The target is an ACT domain-containing protein from the bacterium Anaerosphaera, and the sequence shown may be one domain of it. ACT domains are small regulatory folds, many of which bind amino acids.

Target sequence: MVKQLTVFIENKPGSLHKVTEILGKNNINTVTFSLADTTDFGLLRMIVSDPERARECLKGELISTHLNDVIVVQTDRTSESMFKLVSACKDYNIQYMYVWSSRGEATGVVLKVTEGEEAEKLLKDLGFKVLNEKEAYLL

The site lies mostly on the target's strands and the loops beside them. Phe8, Phe41 and Leu43 give it a greasy, aromatic floor. His66, Asn68 and Gln95 add polar groups, and charge is mixed: Asp37, Asp40 and Glu115 are acidic, Arg45 and Lys112 basic.

The binder is a nanobody, a single antibody domain that binds mainly through three loops, CDR1 to CDR3. Residues in both chains are numbered sequentially, not by an antibody scheme.

Starting binder sequence: QVQLVESGGGLVQAGGSLRLSCAASGFTVRDYDMYWYRQAPGKEREWVAAIFDDSGMTEYADSVKGRFTISRDNAKNTVYLQMNSLKPEDTAVYYCYVQLTGEYWGQGTQVTVSA

Co-folded model of the target and the binder:
């Protein structure tokens, strides 16, 4: 599984800017992110190049974080591929997911599901391109 | 049907303690990240505490660290917020929150801390 950086940000102007400034100063690249909660601020979910060091840097600035275990799948952007992925996970509760486009045809999908280790094994067994930590952090 | 029901709010003097409960139904609290938020009059809703499905680790907003403790009782499918050394600034409606395939909020429970 891959480590997602969850950042608890305050609902104030400049809160997101401060996070990105700290990570940038420490040469930690952001692969993708999602600002969770449609109505409530405070959950920034990220795949970054060095999640452990990112947590330490943010903690040093009194910004609360957590590293969550997530599944990262690389697939194409077709409706068929997304349907197959979601259908493969139908017996697991998807807590959340978010996507990004890499160059070319590939799409990265971050998944947080119940029983994540079993779900990851199932996706691998079904032939999905499930990324490891090194692959996910270098996208 | 997913449901969150908060209880345990009330009026308390500064320095006092309260324990909030969030009874969950329609899902198993052990399997999800669970959160407490609060909203003071005239302010936006803010994060207070989290308990994570992995190992049960906890995190807190700086304003409540050392005073508040989030916990869960998996047998009762319930999340708690123990609030100690309460201050007037803690006066708010407290909400339990979970994200499944959608966002689910409880109705909220009022906490009022008098000087």
């Amino acid at each position: 599984m891959v480590k997602q950086l969850t950042v608890f940000i305050e609902n104030k102007p400049g809160s997101l800017h401060k996070v990105t400034e700290i990570l940038g100063k420490n040469n930690i690249n952001t692969v993708t992110f999602s600002l969770a909660d449609t109505t409530d601020f405070g959950l920034l979910r990220m795949i970054v190049s060095d999640p452990e060091r990112a947590r330490e840097c943010l903690k040093g600035e009194l910004i609360s974080t957590h590293l969550n275990d997530v599944i990262v799948v690389q697939t194409d952007r077709t409706s068929e591929s997304m349907f197959k992925l979601v259908s493969a996970c139908k017996d697991y509760n998807i807590q959340y997911m978010y996507v990004w486009s890499s160059r070319g045809e590939a799409t990265g999908v971050v998944l947080k599901v119940t029983e994540g280790e079993e779900a990851e094994k199932l996706l691998k067994d079904l032939g999905f391109k499930v990324l490891n930590e090194k692959e996910a952090y270098l996208l | 049907q997913v449901q969150l029901v908060e209880s345990g709010g009330g009026l308390v003097q500064a320095g006092g303690s309260l324990r909030l409960s969030c009874a969950a139904s329609g899902f198993t609290v052990r399997d999800y990240d669970m959160y407490w938020y609060r909203q003071a009059p005239g302010k936006e809703r803010e994060w207070v505490a989290a308990i994570f499905d992995d190992s049960g680790m906890t995190e807190y907003a700086d304003s409540v660290k050392g005073r508040f403790t989030i916990s869960r009782d998996n047998a009762k499918n319930t999340v708690y917020l123990q609030m100690n050394s309460l201050k007037p600034e803690d006066t708010a409606v407290y909400y339990c929150y979970v994200q499944l395939t959608g966002e689910y909020w409880g109705q909220g429970t009022q906490v009022t801390v008098s000087a």

The structures and the changes in binding described here are a computational model's predictions; none has been observed in an experiment. Each variant is compared with the baseline, the best design so far.

### Variant 1: Asp31 and Asp33 in CDR1

This variant combines two substitutions, Asp31Ala and Asp33Gln. The modelled interface deteriorates sharply, and the baseline stands. In the baseline, binder Asp31 lightly touches target Gln95 and Thr114, while Asp33 does the same with Asn68 and Gln95. The model cannot place the new side chains reliably. Both substitutions remove a negative charge, but such light contacts do not explain so large a loss, nor can it be assigned to either one.

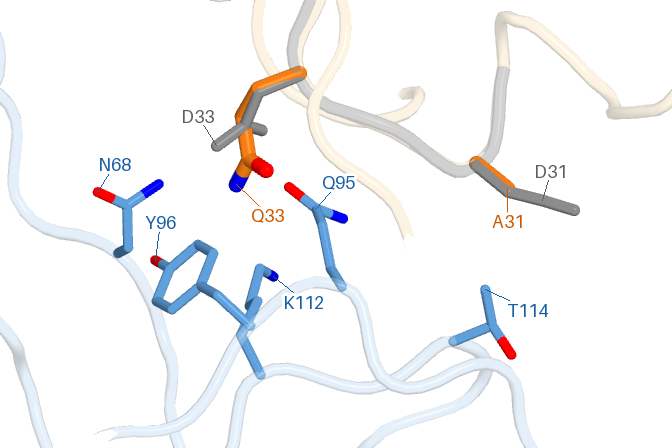
Asp31Ala and Asp33Gln laid onto the earlier design's pose, with the old side chains gray, the new ones orange and target residues, including Asn68, Gln95 and Thr114, blue. Throughout, dashed lines are the polar contacts of just the one model drawn; the text goes by what most predictions agree on, which may be fewer bonds.

### Variant 2: Tyr97 in CDR3

The substitution is Tyr97Arg. It is predicted to be harmful, and it is not kept. Binder Tyr97 hydrogen-bonds to target Asp37 and lies against it. An arginine could in principle pair with that acid, yet the model settles on no dependable position for it. The likely cost is the aromatic ring, on a site rich in phenylalanine.

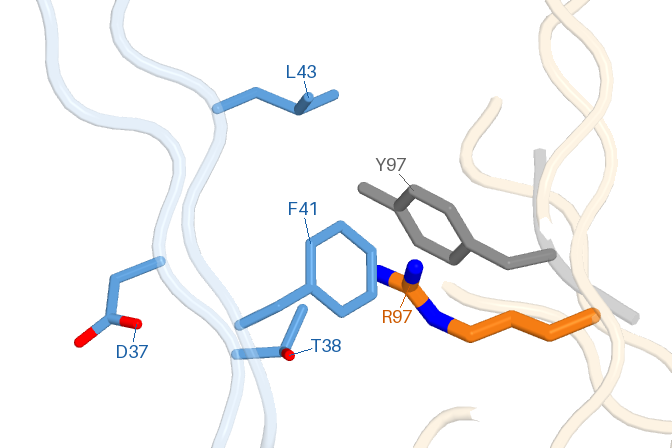
Tyr97Arg near target residues Asp37, Thr38, Phe41 and Leu43.

### Variant 3: Asp53 in CDR2 and Leu100 in CDR3

Here Asp53Tyr is paired with Leu100Tyr. By the model, the pair is less likely to bind than the baseline, which stays in place. Binder Asp53 forms a salt bridge with target Lys112, and tyrosine has no charge to replace it. Leu100 only grazes Ile94 and Gln95, where a tyrosine is much bulkier. Either change could be responsible, and the variant's pose is too uncertain to separate them.

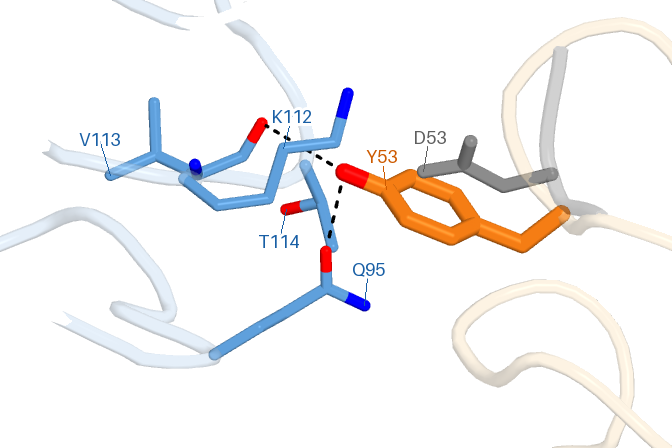
Asp53Tyr near target residues Gln95, Lys112 and Thr114.

### Variant 4: Asp53 and Asp54 in CDR2

Asp53Trp and Asp54His are made together. The predicted effect is strongly negative, so neither is carried forward. The baseline's Asp53 pairs with target Lys112. Its neighbour Asp54 hydrogen-bonds to target His66 but also sits near Asp69, a like charge. The substitutions remove both acids, and with them the salt bridge to Lys112, which may contribute to the loss. The two effects cannot be told apart.

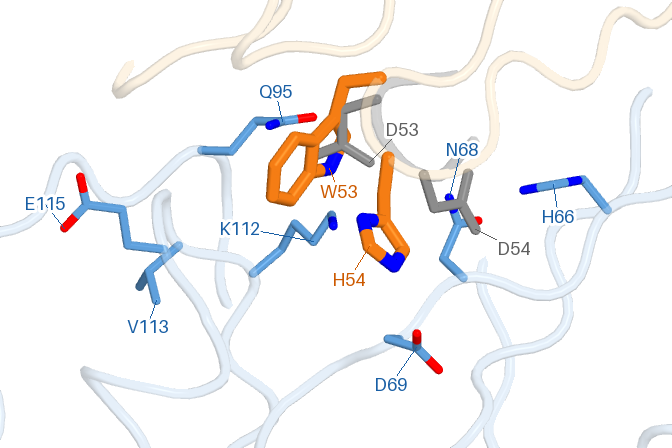
Asp53Trp and Asp54His laid onto the earlier design's pose, near target residues His66, Asp69 and Lys112.

### Variant 5: Tyr32 in CDR1

Tyr32Arg is the only substitution. The modelled interaction gets weaker, and the baseline is unchanged. Binder Tyr32 hydrogen-bonds to target Asn93 and rests on Gln95 and Thr114. These neighbours are polar but uncharged, so arginine probably brings a positive charge without an evident partner. The model gives it no trustworthy placement.

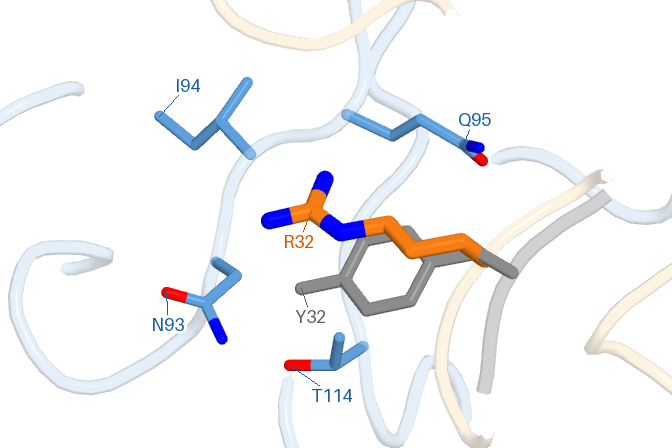
Tyr32Arg near target residues Asn93, Ile94, Gln95 and Thr114.

### Variant 6: Thr101 in CDR3

The substitution is Thr101Glu. The modelled interface improves, and this variant becomes the baseline. The contacts offer little explanation: binder Thr101 merely brushes target Ile94 and Gln95, and the new glutamate holds no lasting contact with the target. The gain is clear in the prediction, but its cause is not.

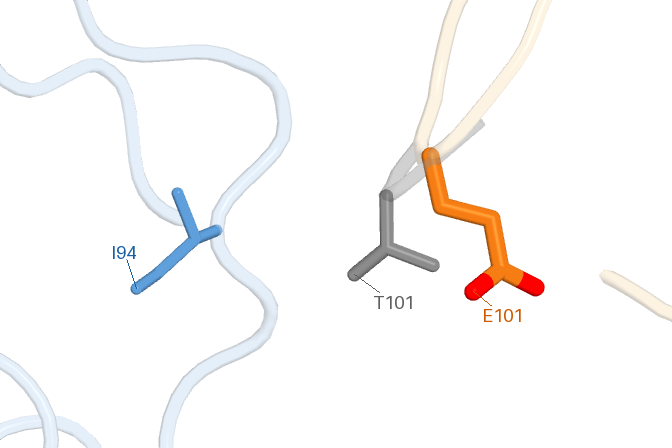
Thr101Glu near target residue Ile94.

### Variant 7: Glu59 in CDR2

Glu59Ser is tried on the new baseline, which contains Glu101. It is predicted to be very harmful and is dropped. Binder Glu59 lies against target His66. Serine is shorter and uncharged, so it probably cannot cover the histidine in the same way, and the model finds no convincing pose for it.

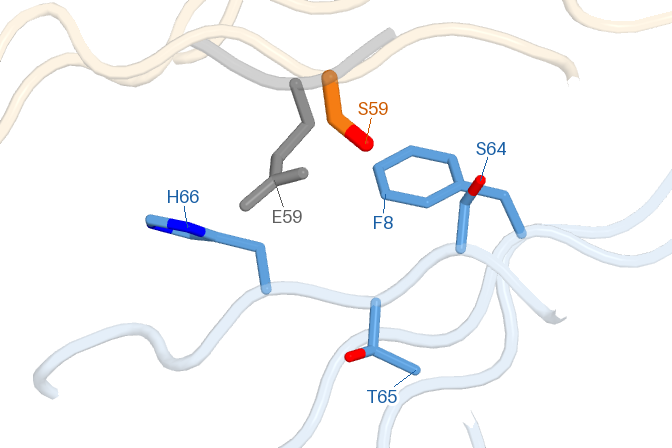
Glu59Ser near target residues Ser64, Thr65 and His66.

### Variant 8: Phe52 in CDR2

The substitution is Phe52Leu. By the model, this variant is far less likely to bind, and the baseline remains. Binder Phe52 fits against target Phe8 and His66, two aromatic residues. Leucine stays hydrophobic but lacks the flat ring, which suggests that greasiness alone is not enough here.

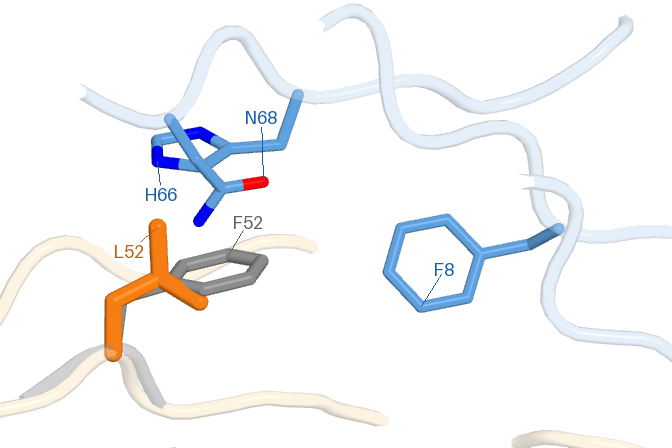
Phe52Leu laid onto the earlier design's pose, near target residues Phe8, His66 and Asn68.

### Variant 9: Ala50 in CDR2 and Glu103 in CDR3

Ala50Val and Glu103Lys are combined. The modelled interface deteriorates badly, and both are set aside. Binder Ala50 sits on target Phe8, where valine is somewhat larger. Glu103 makes slight contact with Ala36, Asp37 and Phe41, and lysine reverses its charge. No reliable pose emerges, so the loss cannot be credited to one substitution.

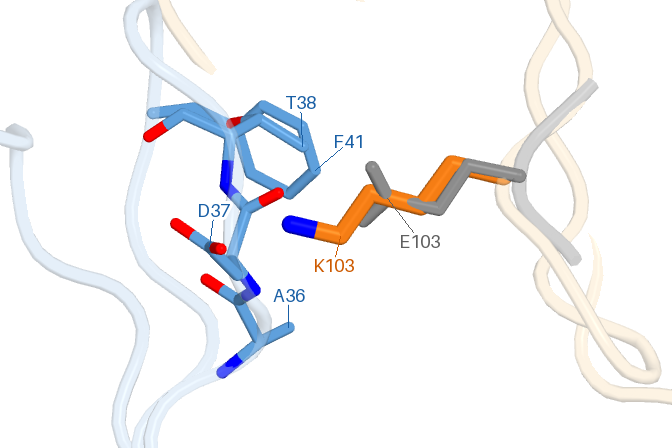
Glu103Lys laid onto the earlier design's pose, near target residues Ala36, Asp37, Thr38 and Phe41.

### Variant 10: Glu103 in CDR3

Glu103Pro now changes this position alone. The predicted effect is again heavily negative, and the baseline holds. Proline has neither the charge nor the length of glutamate, and it is conformationally rigid, which may disturb the loop. The baseline's light contacts with target Ala36, Asp37 and Phe41 do not by themselves account for the size of the loss.

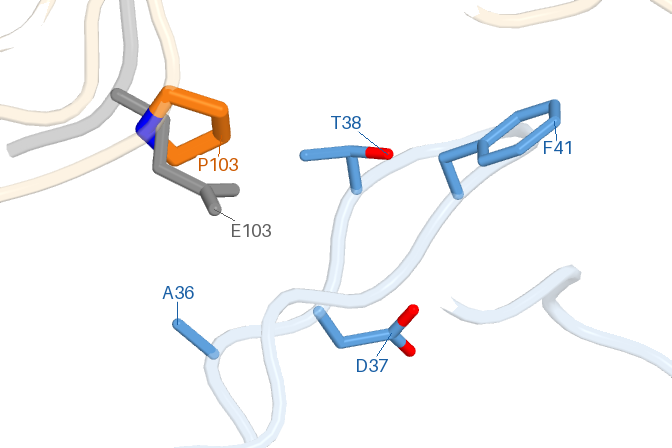
Glu103Pro near target residues Ala36, Asp37, Thr38 and Phe41.

### Variant 11: Phe52 in CDR2

Phe52Gln returns to the residue that covers target Phe8 and His66. The modelled interaction becomes much weaker, and phenylalanine is retained. Glutamine is polar as well as ringless, a poor match for Phe8. As with leucine, the model cannot seat the replacement with any certainty.

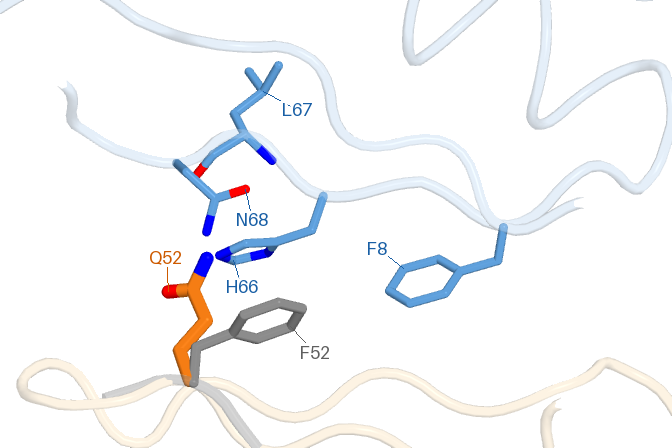
Phe52Gln laid onto the earlier design's pose, near target residues Phe8, His66 and Asn68.

### Variant 12: Tyr32 in CDR1 and Tyr97 in CDR3

Tyr32Arg and Tyr97Arg are now made together. The pair is predicted to be severely harmful and is not adopted. In the current baseline, binder Tyr32 lies on target Gln95 and Tyr97 on Phe41. Two aromatic rings give way to two positive charges, and neither arginine gains a dependable contact. Each substitution alone is also unfavorable on the starting design.

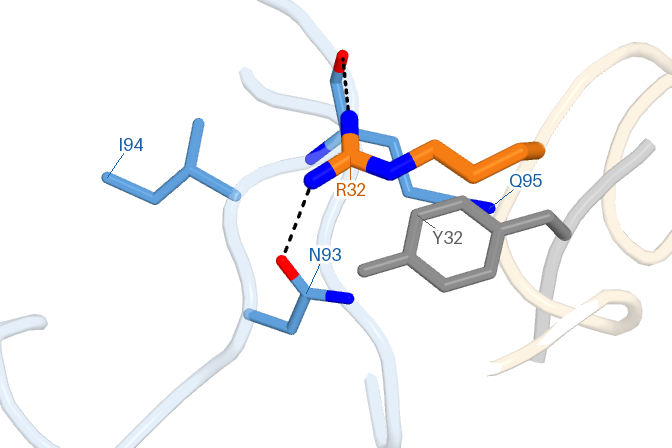
Tyr32Arg near target residues Asn93, Ile94 and Gln95.

### Variant 13: Asp53 in CDR2

Asp53Ala tests this position by itself. It is predicted to be harmless, with binding about the same, and the baseline is kept. Binder Asp53 hydrogen-bonds to target Gln95 and forms a salt bridge with Lys112; alanine does neither. However, neighbouring Asp54 now pairs with Lys112, which may compensate. Binder Glu44 also no longer sits close to the like-charged Asp40 of the target.

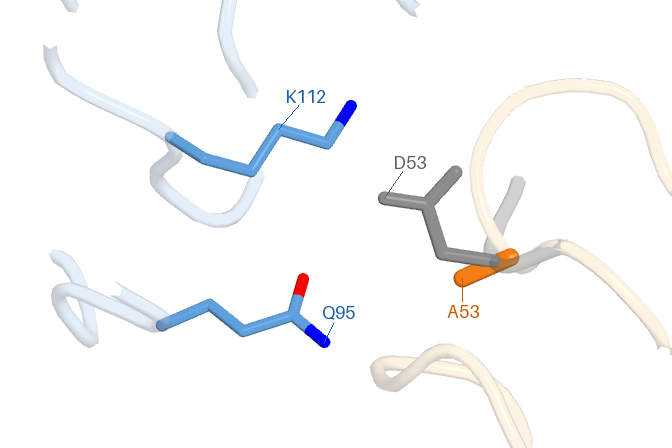
Asp53Ala near target residues Gln95 and Lys112.

### Variant 14: Tyr97 in CDR3

The substitution is Tyr97Lys. The modelled interface deteriorates greatly, and tyrosine stays. Binder Tyr97 lies against target Phe41. Lysine, like arginine, replaces an aromatic ring with a flexible, charged chain, which probably suits this greasy patch poorly. Its modelled position is not dependable.

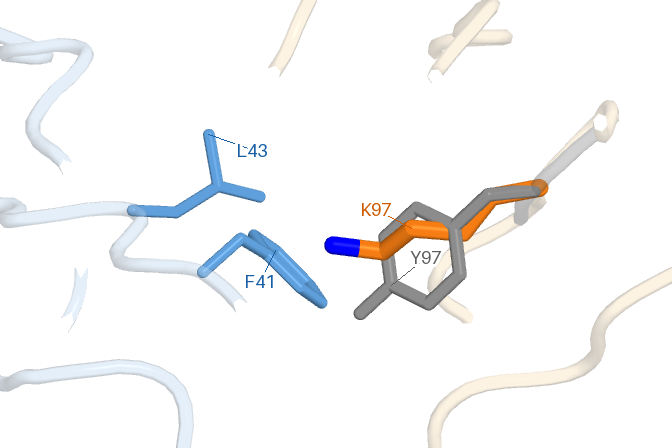
Tyr97Lys laid onto the earlier design's pose, near target residues Phe41 and Leu43.

### Variant 15: Asp31 in CDR1 and Phe52 in CDR2

Asp31Leu is combined with Phe52Gln. By the model, the result is much less likely to bind, and the baseline survives. Binder Asp31 hydrogen-bonds to target Gln95 through its backbone and rests on Thr114, while Phe52 covers Phe8 and His66. Since Phe52Gln is strongly unfavorable alone, this variant says little about leucine at position 31.

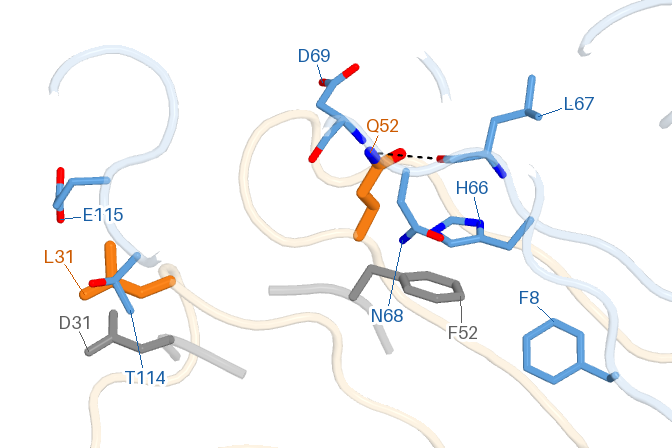
Asp31Leu and Phe52Gln near target residues including Phe8, His66, Thr114 and Glu115.

### Variant 16: Asp31 and Tyr32 in CDR1

Asp31Lys is paired with Tyr32Gln. The modelled interaction gets stronger, and both substitutions enter the baseline. Lys31 forms a salt bridge with target Glu115, where the original aspartate had the same charge as that residue. Gln32 keeps the contact with Gln95 and adds a hydrogen bond. Elsewhere, binder Arg30 also pairs with Glu115, Gln99 reaches Tyr96, and Glu101 settles on Ile94. Opposite charges near Glu115 probably help, though the two substitutions are not separated.

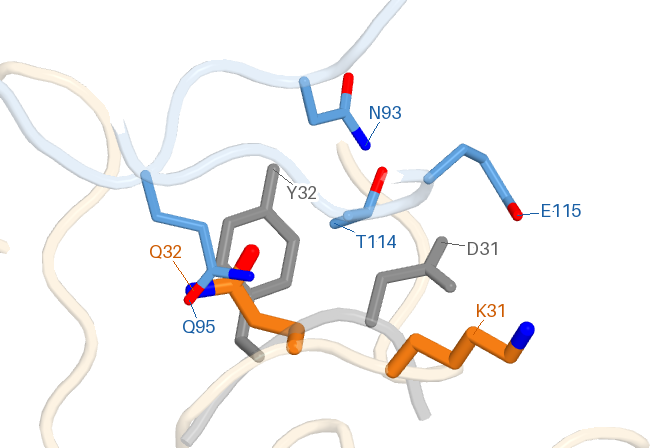
Asp31Lys and Tyr32Gln near target residues Asn93, Gln95, Thr114 and Glu115.

### Variant 17: Leu100 in CDR3

The substitution is Leu100Val. It is predicted to be helpful and is carried forward. Binder Leu100 lies on target Asn93; the smaller valine only skims Ile94 and Gln95. Other contacts shift: Glu59 gains a hydrogen bond to His66 but leaves Thr65, Glu103 leaves Thr38, and Asp54 is no longer near the like-charged Asp69. These mixed changes do not clearly explain the gain.

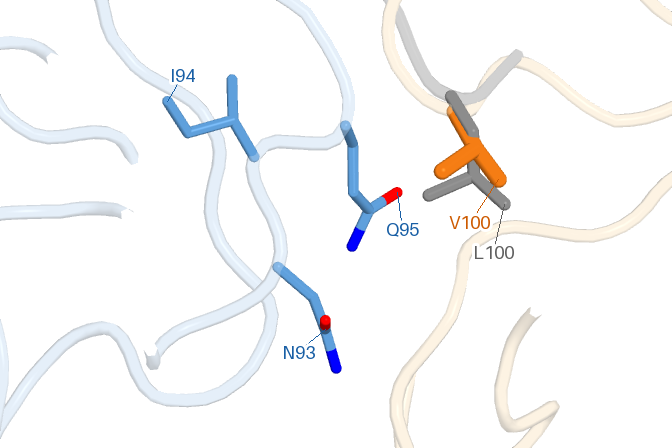
Leu100Val near target residues Asn93, Ile94 and Gln95.

### The final design

This last variant is the overall best. It carries Asp31Lys, Tyr32Gln, Leu100Val and Thr101Glu, and the model predicts much better binding than for the starting design.

Final binder sequence: QVQLVESGGGLVQAGGSLRLSCAASGFTVRKQDMYWYRQAPGKEREWVAAIFDDSGMTEYADSVKGRFTISRDNAKNTVYLQMNSLKPEDTAVYYCYVQVEGEYWGQGTQVTVSA

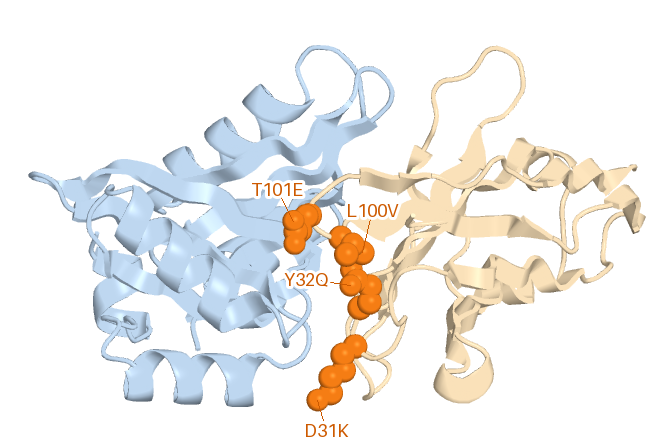
The whole final complex, with the target pale blue, the binder pale orange and the side chains that differ from the start shown as orange spheres.

### What this target wants from a binder

The predictions favor aromatic side chains over the greasy floor. Phe52 belongs against target Phe8 and His66: leucine and glutamine each fail there alone. Tyr97 belongs against Phe41, where arginine and lysine both do badly. Tyr35 and Trp47 also line this floor, but they are never varied.

Two acids appear worth keeping. Glu59 contacts His66 and, in the final model, pairs with Arg55; serine is a poor substitute. Glu103 tolerates neither proline nor, alongside Ala50Val, lysine, although its contacts do not fully show why.

At the edge near Glu115, the predictions favor a basic residue at position 31 and a polar, uncharged one at position 32, with the caution that lysine and glutamine are tested only together. Arginine at position 32 is unfavorable. In CDR3, glutamate at position 101 and valine at position 100 are each favored alone, for reasons the contacts leave open.

Asp53 seems dispensable, since alanine does about as well. Tyrosine and tryptophan there appear only in losing pairs, so their own effects remain unknown. Above all, the predictions advise against giving up the rings at positions 52 and 97, or placing positive charge where the target offers no acidic partner.